User: The target is L-2,4-diaminobutyric acid acetyltransferase from Anaerotignum.
Target sequence: MMKGGNVLYIRPLEEGDIKTVREILAQGAPFVASYNNYIYWMLGKYFPSTCLVAEKNGQIIGYIGALLSMEKQKIFVWQIAVNSNERGQQIGRRLLENIMTAAKKMGIDELEIAIDDDNIICQCMVKKLVQDLEGTITEKEKYKDEGFRETVYCVFIGKNQ
Starting binder: SEFFKKYSRKEQAHIIIIGMAAKKEKEENPELTQEELIDRFLKKFPRVLKLKDVREVLRYFLQ

This is the structural model for those sequences.
């Protein structure tokens, strides 16, 4: 069905999206890895509230994979990626905003996000979004293994000031 | 935790996703024993993962 050419639509990850999601992730090298199909299938099946895609003009142009912690007290944002031709259009910010909205509905005010140390664009986007929401962002830990150099940030979404 | 320290970052992501999926499967089938659930979970989802100790991972998450 052909609908709404320029309307950005954010929805749960579906099995039919996986090929495109993996292609987008490959474009995000070296900052993100593209894993096998089975992992993304599990994300769509078992974590639909926090594993989302951005669709525009009938095409998947972005993806965010996040998980609710075992104690249901935090959301861990594992991967975020945007099609290279759509960068600069705030798609990544929109995806992260949707996760933060889902967290608020669940009563969760803490998120963790791992960002490659060289991914300045993503770092700046996250810091700006947290600032706009009057939250706080701190470094929790650094991770260095198998070619990944990442910092895990802890984000608290402030309620008031 | 100490359990995750023996795994690489790539393996840790797989472990978390697999373990959380198994917990969700247990919630949908509360009448099954832990071992019955592990067996059914592994049959239902093809073994394309390279993790050698998948059953140990599943037991950790299902306790």
């Amino acid at each position: 069905m052909m609908k709404g050419g320029n309307v950005l639509y954010i929805r749960p990850l579906e099995e039919g999206d996986i090929k495109t999601v993996r292609e987008i992730l490959a474009q995000g090298a070296p900052f993100v890895a593209s894993y096998n199909n089975y992992i993304y299938w599990m994300l769509g099946k078992y974590f639909p509230s926090t594993c989302l895609v951005a669709e525009k003009n009938g095409q998947i142009i972005g993806y965010i994979g996040a998980l609710l912690s075992m104690e249901k007290q935090k959301i861990f944002v594992w991967q975020i990626a945007v099609n290279s031709n759509e960068r600069g259009q705030q798609i990544g910010r929109r995806l992260l905003e949707n996760i933060m909205t889902a967290a608020k509905k669940m009563g969760i005010d803490e998120l963790e996000i791992a960002i490659d140390d060289d991914n300045i664009i993503c770092q700046c986007m996250v810091k700006k979004l947290v600032q706009d929401l009057e939250g706080t962002i701190t470094e929790k830990e650094k991770y260095k293994d198998e070619g990944f150099r990442e910092t895990v940030y802890c984000v608290f979404i402030g309620k008031n000031q | 935790s100490e359990f995750f320290k023996k795994y690489s970052r790539k393996e840790q992501a797989h472990i978390i996703i697999i373990g959380m999926a198994a917990k969700k499967e247990k919630e949908e089938n509360p009448e099954l024993t832990q071992e019955e659930l592990i067996d059914r979970f592994l049959k239902k989802f093809p073994r394309v993962l390279k993790l050698k100790d998948v059953r140990e991972v599943l037991r950790y998450f299902l306790q």
Everything discussed here, structures and outcomes alike, is computed; nothing has been measured in an assay. First, is Ala21Met harmful or helpful?

Reply: Harmful, apparently: the mutant is predicted to bind less well than the starting design, which stays the current lead. Ala21 sits in the binder's second helix and packs against the target's Tyr46. The model finds no trustworthy placement for Met21, so the contacts can't say why. Perhaps the longer side chain crowds a spot that suits a small one.

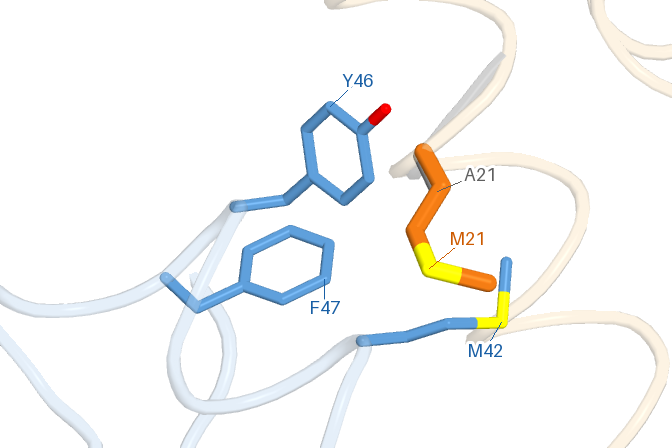
Ala21Met near target residues Met42, Tyr46 and Phe47, with the old side chain gray, the new one orange and the target blue. The close-ups each come from a single predicted structure, whose polar contacts are dashed; only those that persist from model to model count as bonds in the text.

User: I'm curious whether Arg9Trp leaves the target bound more firmly than the current lead does.

Reply: No, just as firmly, by prediction, so the lead is unchanged. Arg9, at the start of the second helix, packs on the target's Tyr143 and forms a salt bridge with its Glu150. Trp9 packs on Ala114 and Val152 instead. Around it, binder Lys10 picks up a salt bridge with Glu150 and Ser8 packs on Tyr143, while His14 loses Ile39, Ile17 loses Met42, and Val48 moves from Tyr38 to Asn36. The gains may simply offset the losses, since Glu150 still has a positive partner.

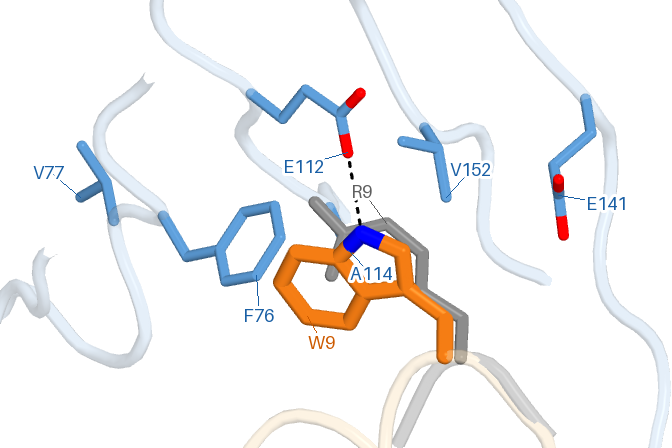
Arg9Trp beside target residues Ala114 and Val152.

User: Describe how the Arg9Gln+Val48Pro+Phe61Lys mutant binds compared with the current lead.

Reply: It is predicted to bind more weakly, and the lead stays. In the lead, Arg9 has its Tyr143 and Glu150 contacts, Val48 packs on Tyr38 from a loop, and Phe61 packs on Met70 from the fourth helix. No reliable pose emerges for the mutant. Gln9 lacks the charge to pair with Glu150, which may contribute, but three replacements came together and the blame can't be divided.

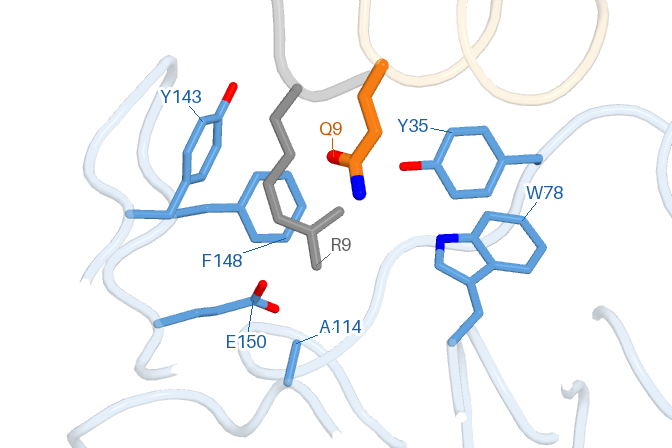
Arg9Gln near target residues Tyr143 and Glu150.

User: Is the interaction likely to be reinforced by Lys10Pro+Ala13Ile+Lys44Tyr?

Reply: Yes, likely reinforced, and by a large predicted margin; all three are carried forward. Position 10 keeps its packing on the target's Tyr35 and position 13 its packing on Trp78, both from the second helix. The clearest change is in the third helix: Lys44 had no steady target contact, whereas Tyr44 packs on Tyr38 and Met42, and its backbone hydrogen-bonds to Tyr38. His14 also reaches Tyr38, as Phe45 and Val48 let go of it. The added aromatic surface at 44 is a plausible contributor, though the trio doesn't isolate it.

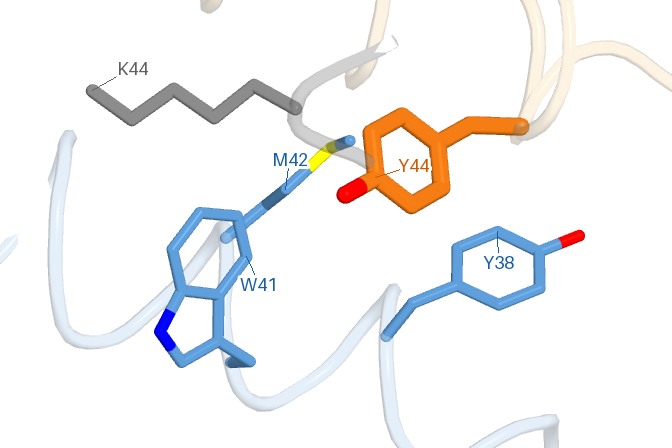
Lys44Tyr beside target residues Tyr38, Trp41 and Met42.

User: Does Ile18Val retain, exceed, or fall short of the binding of the current lead?

Reply: It exceeds it, according to the prediction, so Val18 is carried forward. Ile18, in the second helix, packs on the target's Met42; the shorter Val18 makes only slight contact with Ile39 and Met42. Elsewhere, Ile13 gains Tyr35, while Pro10 loses Tyr35 and Ile17 loses Leu67. That balance doesn't explain the improvement.

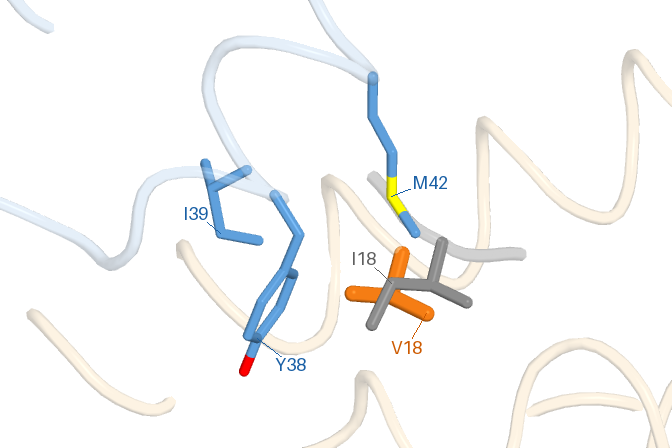
Ile18Val near target residues Ile39 and Met42.

User: Is Phe41Ile+Tyr44Leu+Tyr60Asn harmful or helpful?

Reply: Harmful, apparently, and severely so in the predictions; the lead stays. Phe41 packs on the target's Met42, Tyr44 holds Tyr38 and Met42, and Tyr60, in the fourth helix, packs on Met70. With no dependable pose for the mutant, their new contacts are unknown. All three replacements remove an aromatic ring, which may cost packing, but none can be singled out.

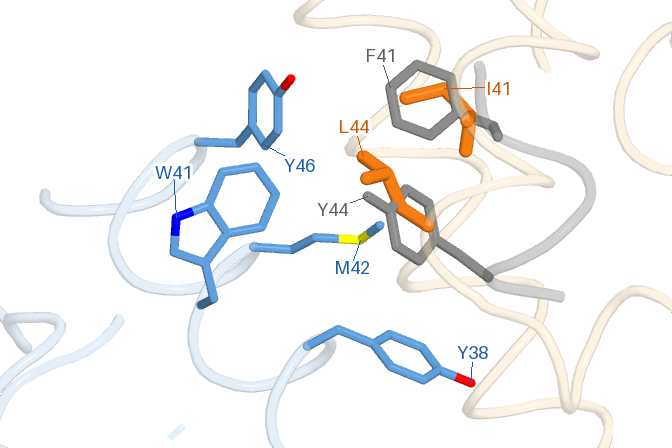
Phe41Ile and Tyr44Leu near target residues Tyr38 and Met42.

User: I'd appreciate your insight on whether Met20Tyr+Lys24Gln+Phe61Met leaves the target bound more firmly.

Reply: No, far less firmly, by prediction, and the lead stands. In the second helix, Tyr20 keeps Met20's packing on the target's Phe47 and Met70 and adds Tyr46, while Gln24 keeps Tyr46 but loses Phe47. Met61 loses Phe61's contact with Met70. Ile17 gains Met42 and Leu67, and Phe45 gains Trp41, yet Ile13 loses Tyr35 and Tyr44 loses both its packing and its backbone hydrogen bond to Tyr38. The losses around Tyr38 may outweigh the gains, whichever replacement causes them.

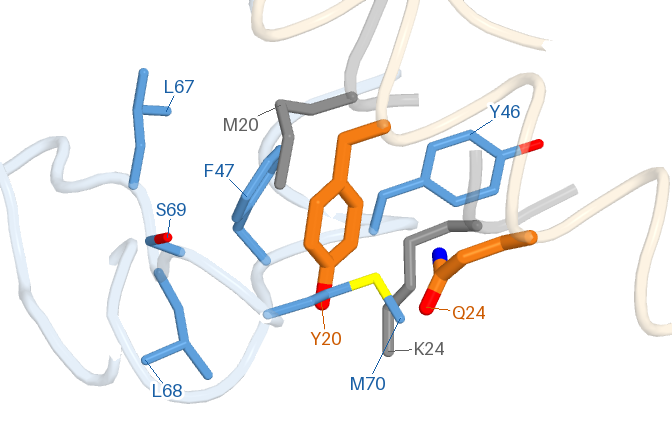
Met20Tyr and Lys24Gln near target residues Tyr46, Phe47 and Met70.

User: Describe how the Leu37Val+Val48Asn+Leu49Met mutant binds relative to the current lead.

Reply: It is predicted to bind more tightly, and all three replacements are carried forward. Residue 37 lies in the third helix, 48 and 49 in the loop after it, and none has a steady target contact before or after. The one recorded gain is Pro10 packing on the target's Tyr35 again. The contacts don't really account for the result; any benefit may be indirect.

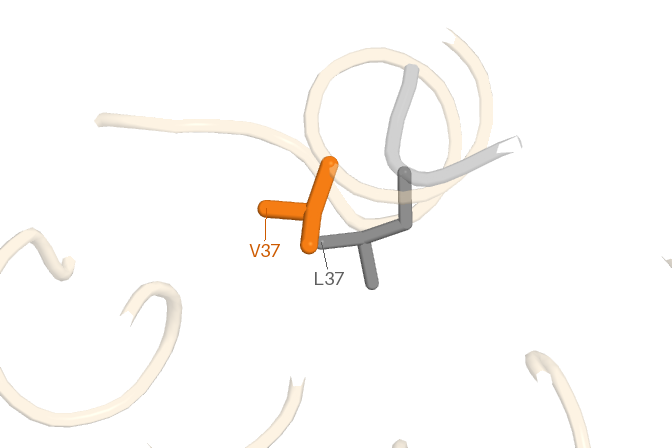
Leu37Val, with no target residue close enough to be drawn.

User: Is the interaction likely to be reinforced by Arg9Glu+Lys23Phe+Tyr44Trp?

Reply: No, likely undermined, so the lead stays. Arg9 now hydrogen-bonds to the target's Tyr143 as well as packing on it and pairing with Glu150. Glu9 packs on Tyr143 and Phe148 but puts a negative charge near Glu150, and that repulsion may hurt. Phe23 touches Met70 as lightly as Lys23 did, and Trp44 keeps all of Tyr44's contacts. Pro10's backbone hydrogen bond to Tyr35 and Tyr60's packing on Met70 disappear. The three replacements remain untested separately here.

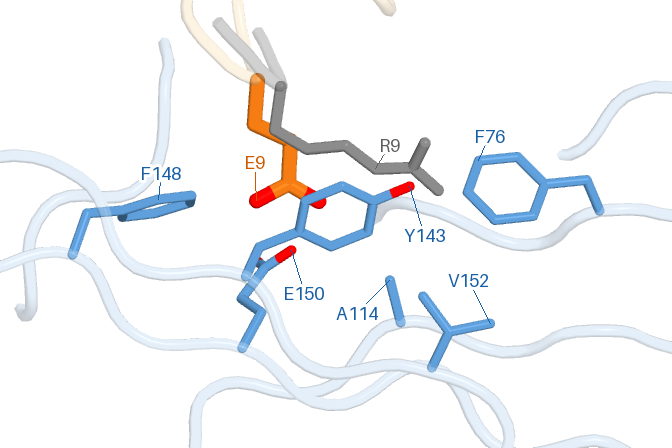
Arg9Glu near target residues Tyr143, Phe148 and Glu150.

User: Does Tyr44Val on its own retain, exceed, or fall short of the lead's binding?

Reply: It falls short, the predictions say, and Tyr44 is kept. Val44 still packs on the target's Tyr38 but loses Met42 and the backbone hydrogen bond to Tyr38. His14 also loses its packing and hydrogen bond there, and Pro10 loses Tyr35; Ala21 gaining Phe47 is small compensation. The likely reason is that valine, smaller and without a ring, covers less of this surface.

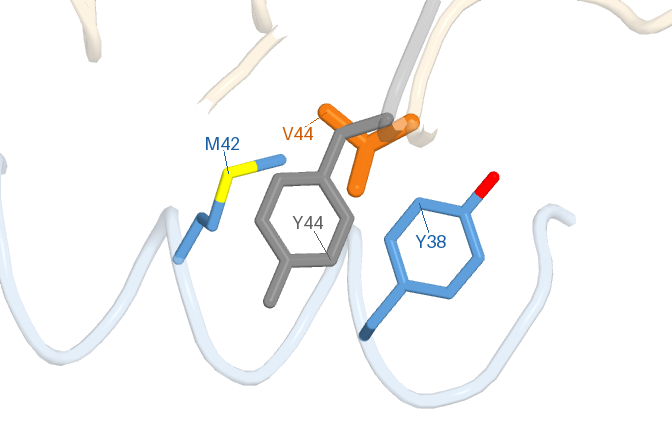
Tyr44Val beside target residues Tyr38 and Met42.

User: Is Ile17Glu+Lys24Ser+Tyr60Phe harmful or helpful?

Reply: Harmful, apparently, with a large predicted loss; the lead is unchanged. Ile17, in the second helix, packs on the target's Ile39, Leu43 and Trp78. Lys24 packs on Tyr46, and Tyr60 on Met70. The mutant has no pose worth reading. A charged Glu17 would sit badly among those greasy neighbors, a plausible factor, though not an isolated one.

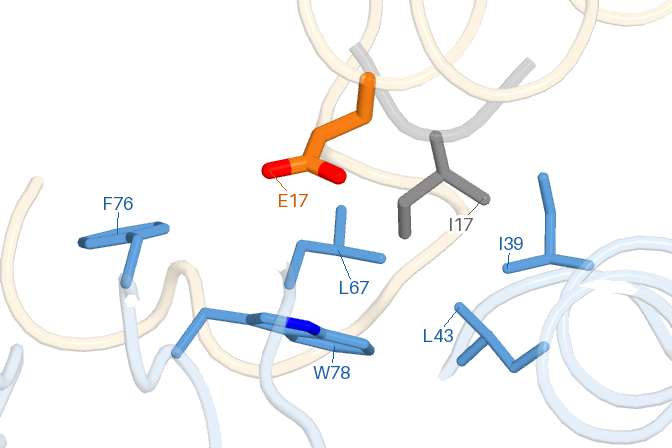
Ile17Glu near target residues Ile39, Leu43 and Trp78.

User: I'm curious whether His14Phe+Ala21Leu+Lys24Val gives firmer binding than the current lead.

Reply: No, much less firm binding is predicted, and the lead stays. His14 packs on the target's Tyr35, Tyr38 and Ile39 and hydrogen-bonds to Tyr38; Ala21 packs on Met42 and Tyr46, and Lys24 on Tyr46. The new side chains can't be placed with confidence. Phe14 cannot make a side-chain hydrogen bond to Tyr38, which may matter, but the other two replacements could be equally to blame.

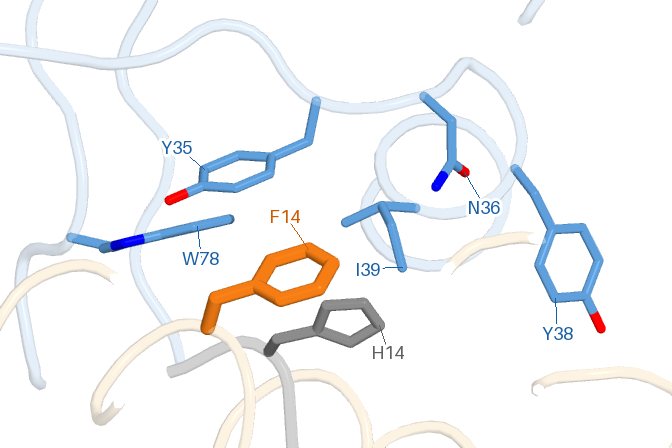
His14Phe near target residues Tyr35, Tyr38 and Ile39.

User: Describe how Arg9Gln+Pro10Leu+His14Ile binds compared with the lead.

Reply: Far more weakly, in the model's estimate, so none is adopted. Gln9 still packs on the target's Tyr143 but loses the hydrogen bond there and the salt bridge with Glu150. Leu10 keeps Tyr35 but drops Ala33, Phe148 and the backbone hydrogen bond to Tyr35. Ile14 retains only Ile39. Ile17 gains Leu67, while Ile13 loses Tyr35. Lost polar contacts probably contribute, in shares that can't be assigned.

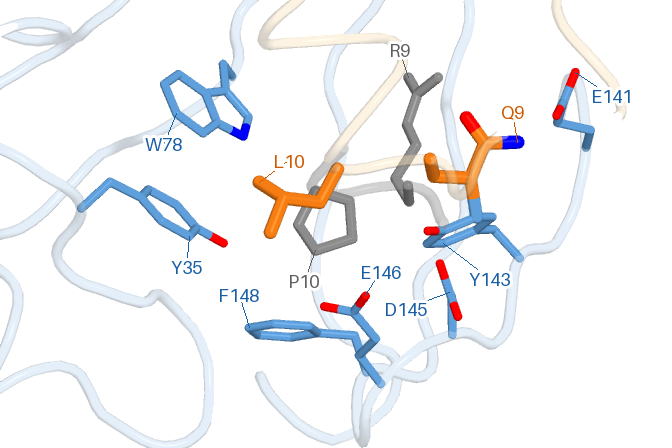
Arg9Gln and Pro10Leu near target residues Tyr35, Tyr143 and Phe148.

User: Is the interaction likely to be reinforced by Arg9Met+Glu25Pro+Phe61Leu?

Reply: No, likely undermined, and badly; the lead holds. Arg9 has its contacts with the target's Tyr143 and Glu150, Glu25 packs on and hydrogen-bonds to Tyr46, and Phe61 packs on Met70. No credible pose shows what replaces them. Proline tends to disrupt a helix, and position 25 lies within the second one, so that is one possible cause among three.

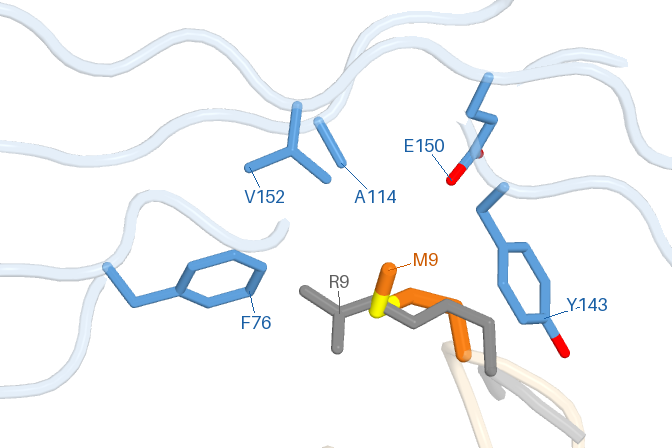
Arg9Met near target residues Tyr143 and Glu150.

User: Does Ser8Ile retain, exceed, or fall short of the lead's binding?

Reply: It falls short, by prediction, and Ser8 stays. Ser8, in the loop before the second helix, only grazes the target's Asp145. Ile8 packs on Tyr143 and Val152, and Phe4 gains Phe76, but neighboring Arg9 loses its salt bridge with Glu150. Losing that charge pairing may cost more than the new packing returns.

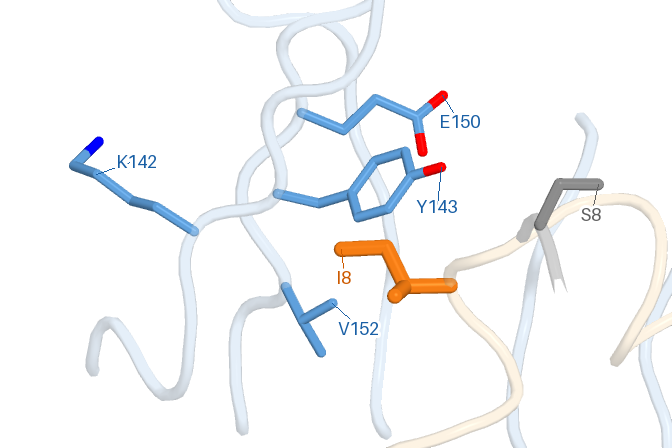
Ser8Ile near target residues Tyr143, Glu150 and Val152.

User: Is Pro10Ile harmful or helpful?

Reply: Neither, apparently: predicted binding is about the same, and the lead keeps Pro10. Ile10 packs on the target's Ala33, Tyr35 and Phe148 just as Pro10 does, losing only the backbone hydrogen bond to Tyr35. The preserved hydrophobic packing probably explains the tie.

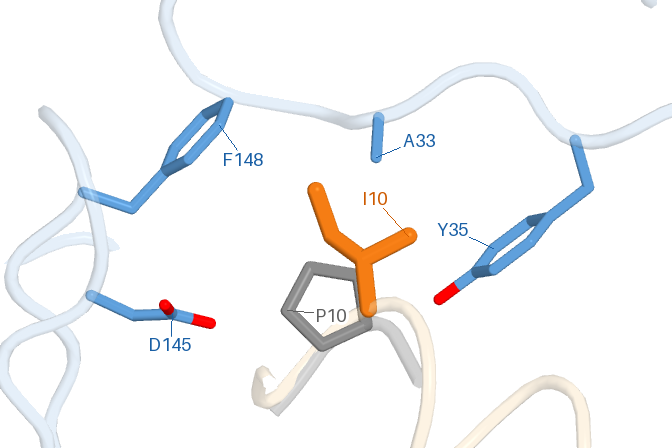
Pro10Ile beside target residues Ala33, Tyr35 and Phe148.

User: Would Ile17His+Glu28Arg+Phe61Met leave the target bound more firmly?

Reply: No, far less firmly, the predictions suggest, and the lead remains. Ile17 packs on the target's Ile39, Leu43 and Trp78, Glu28 barely reaches Tyr46, and Phe61 packs on Met70. The mutant's pose is too uncertain to interpret. Polar His17 may suit its hydrophobic surroundings poorly, but the trio leaves that unproven.

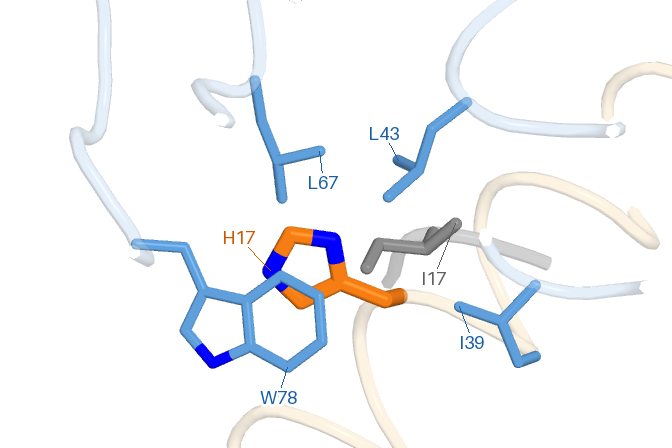
Ile17His near target residues Ile39, Leu43 and Trp78.

User: Describe how Phe41Ala+Tyr44Trp+Phe61Ser binds compared with the lead.

Reply: It is predicted to bind far more weakly, so the lead stays. Ala41 loses the target's Met42 and Ser61 loses Met70. Trp44 still packs on Tyr38 and Met42 but without the backbone hydrogen bond to Tyr38. Arg9 loses its hydrogen bond to Tyr143, and Pro10 loses Ala33 and its backbone hydrogen bond to Tyr35. Met20 gains Leu67 and Lys23 a salt bridge with Glu71. Two large rings cut down to small side chains may explain much of the loss.

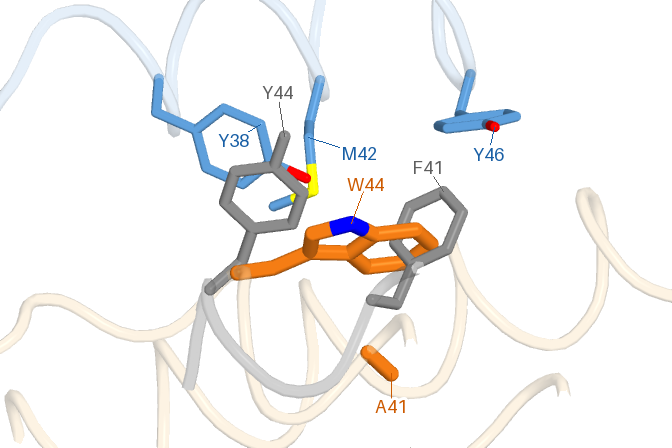
Phe41Ala and Tyr44Trp near target residues Tyr38 and Met42.

User: Which design ends up best?

Reply: The one carrying Lys10Pro, Ala13Ile, Ile18Val, Leu37Val, Lys44Tyr, Val48Asn and Leu49Met, predicted to bind far better than the start.
Final design: SEFFKKYSRPEQIHIIIVGMAAKKEKEENPELTQEEVIDRFLKYFPRNMKLKDVREVLRYFLQ

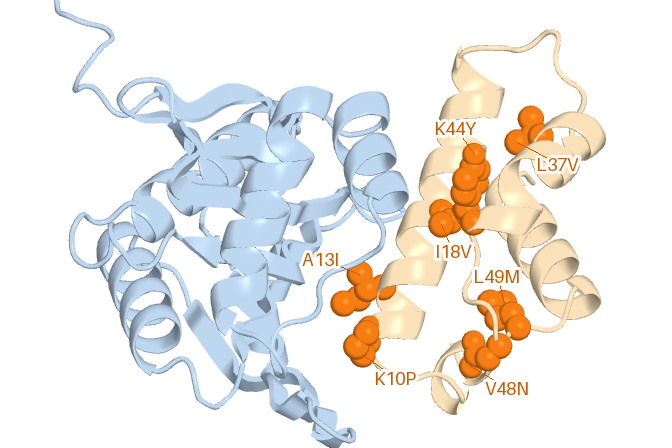
The whole final complex, with the target pale blue, the binder pale orange and the side chains that differ from the start shown as orange spheres.

User: What does this target want from a binder?

Reply: The predictions favor a second helix that lays a hydrophobic face on the target, with polar contacts at its edges. Position 17 calls for a greasy side chain against Ile39, Leu43 and Trp78; the groups bringing Glu or His there fared badly. Ile13 packs nearby on Tyr35, Phe76 and Trp78. Position 10 accepts Pro or Ile equally. Position 21 favors small Ala: Met alone is worse, and Leu was in a losing group. At 18, Val beats Ile, for no visible reason.

At the edges, a positive charge near Glu150 looks useful, and Arg9 supplies it. Trp9 tied in the starting design, where Lys10 took over the pairing, so Arg isn't strictly essential; a negative charge there looks unwise. His14 offers both packing and a hydrogen bond to Tyr38, while Lys24 and Glu25 meet Tyr46, though these three were changed only in groups.

From the third helix, Tyr44 covers Tyr38 and Met42. Val alone is worse there, and Leu and Trp appeared only in losing groups. Aromatic Phe41, Tyr60 and Phe61 sit against Met42 and Met70; keeping them is sensible but less certain, since they never changed alone. Finally, the helpful trio at 37, 48 and 49 touches nothing on the target, a reminder that contacts don't explain every predicted gain.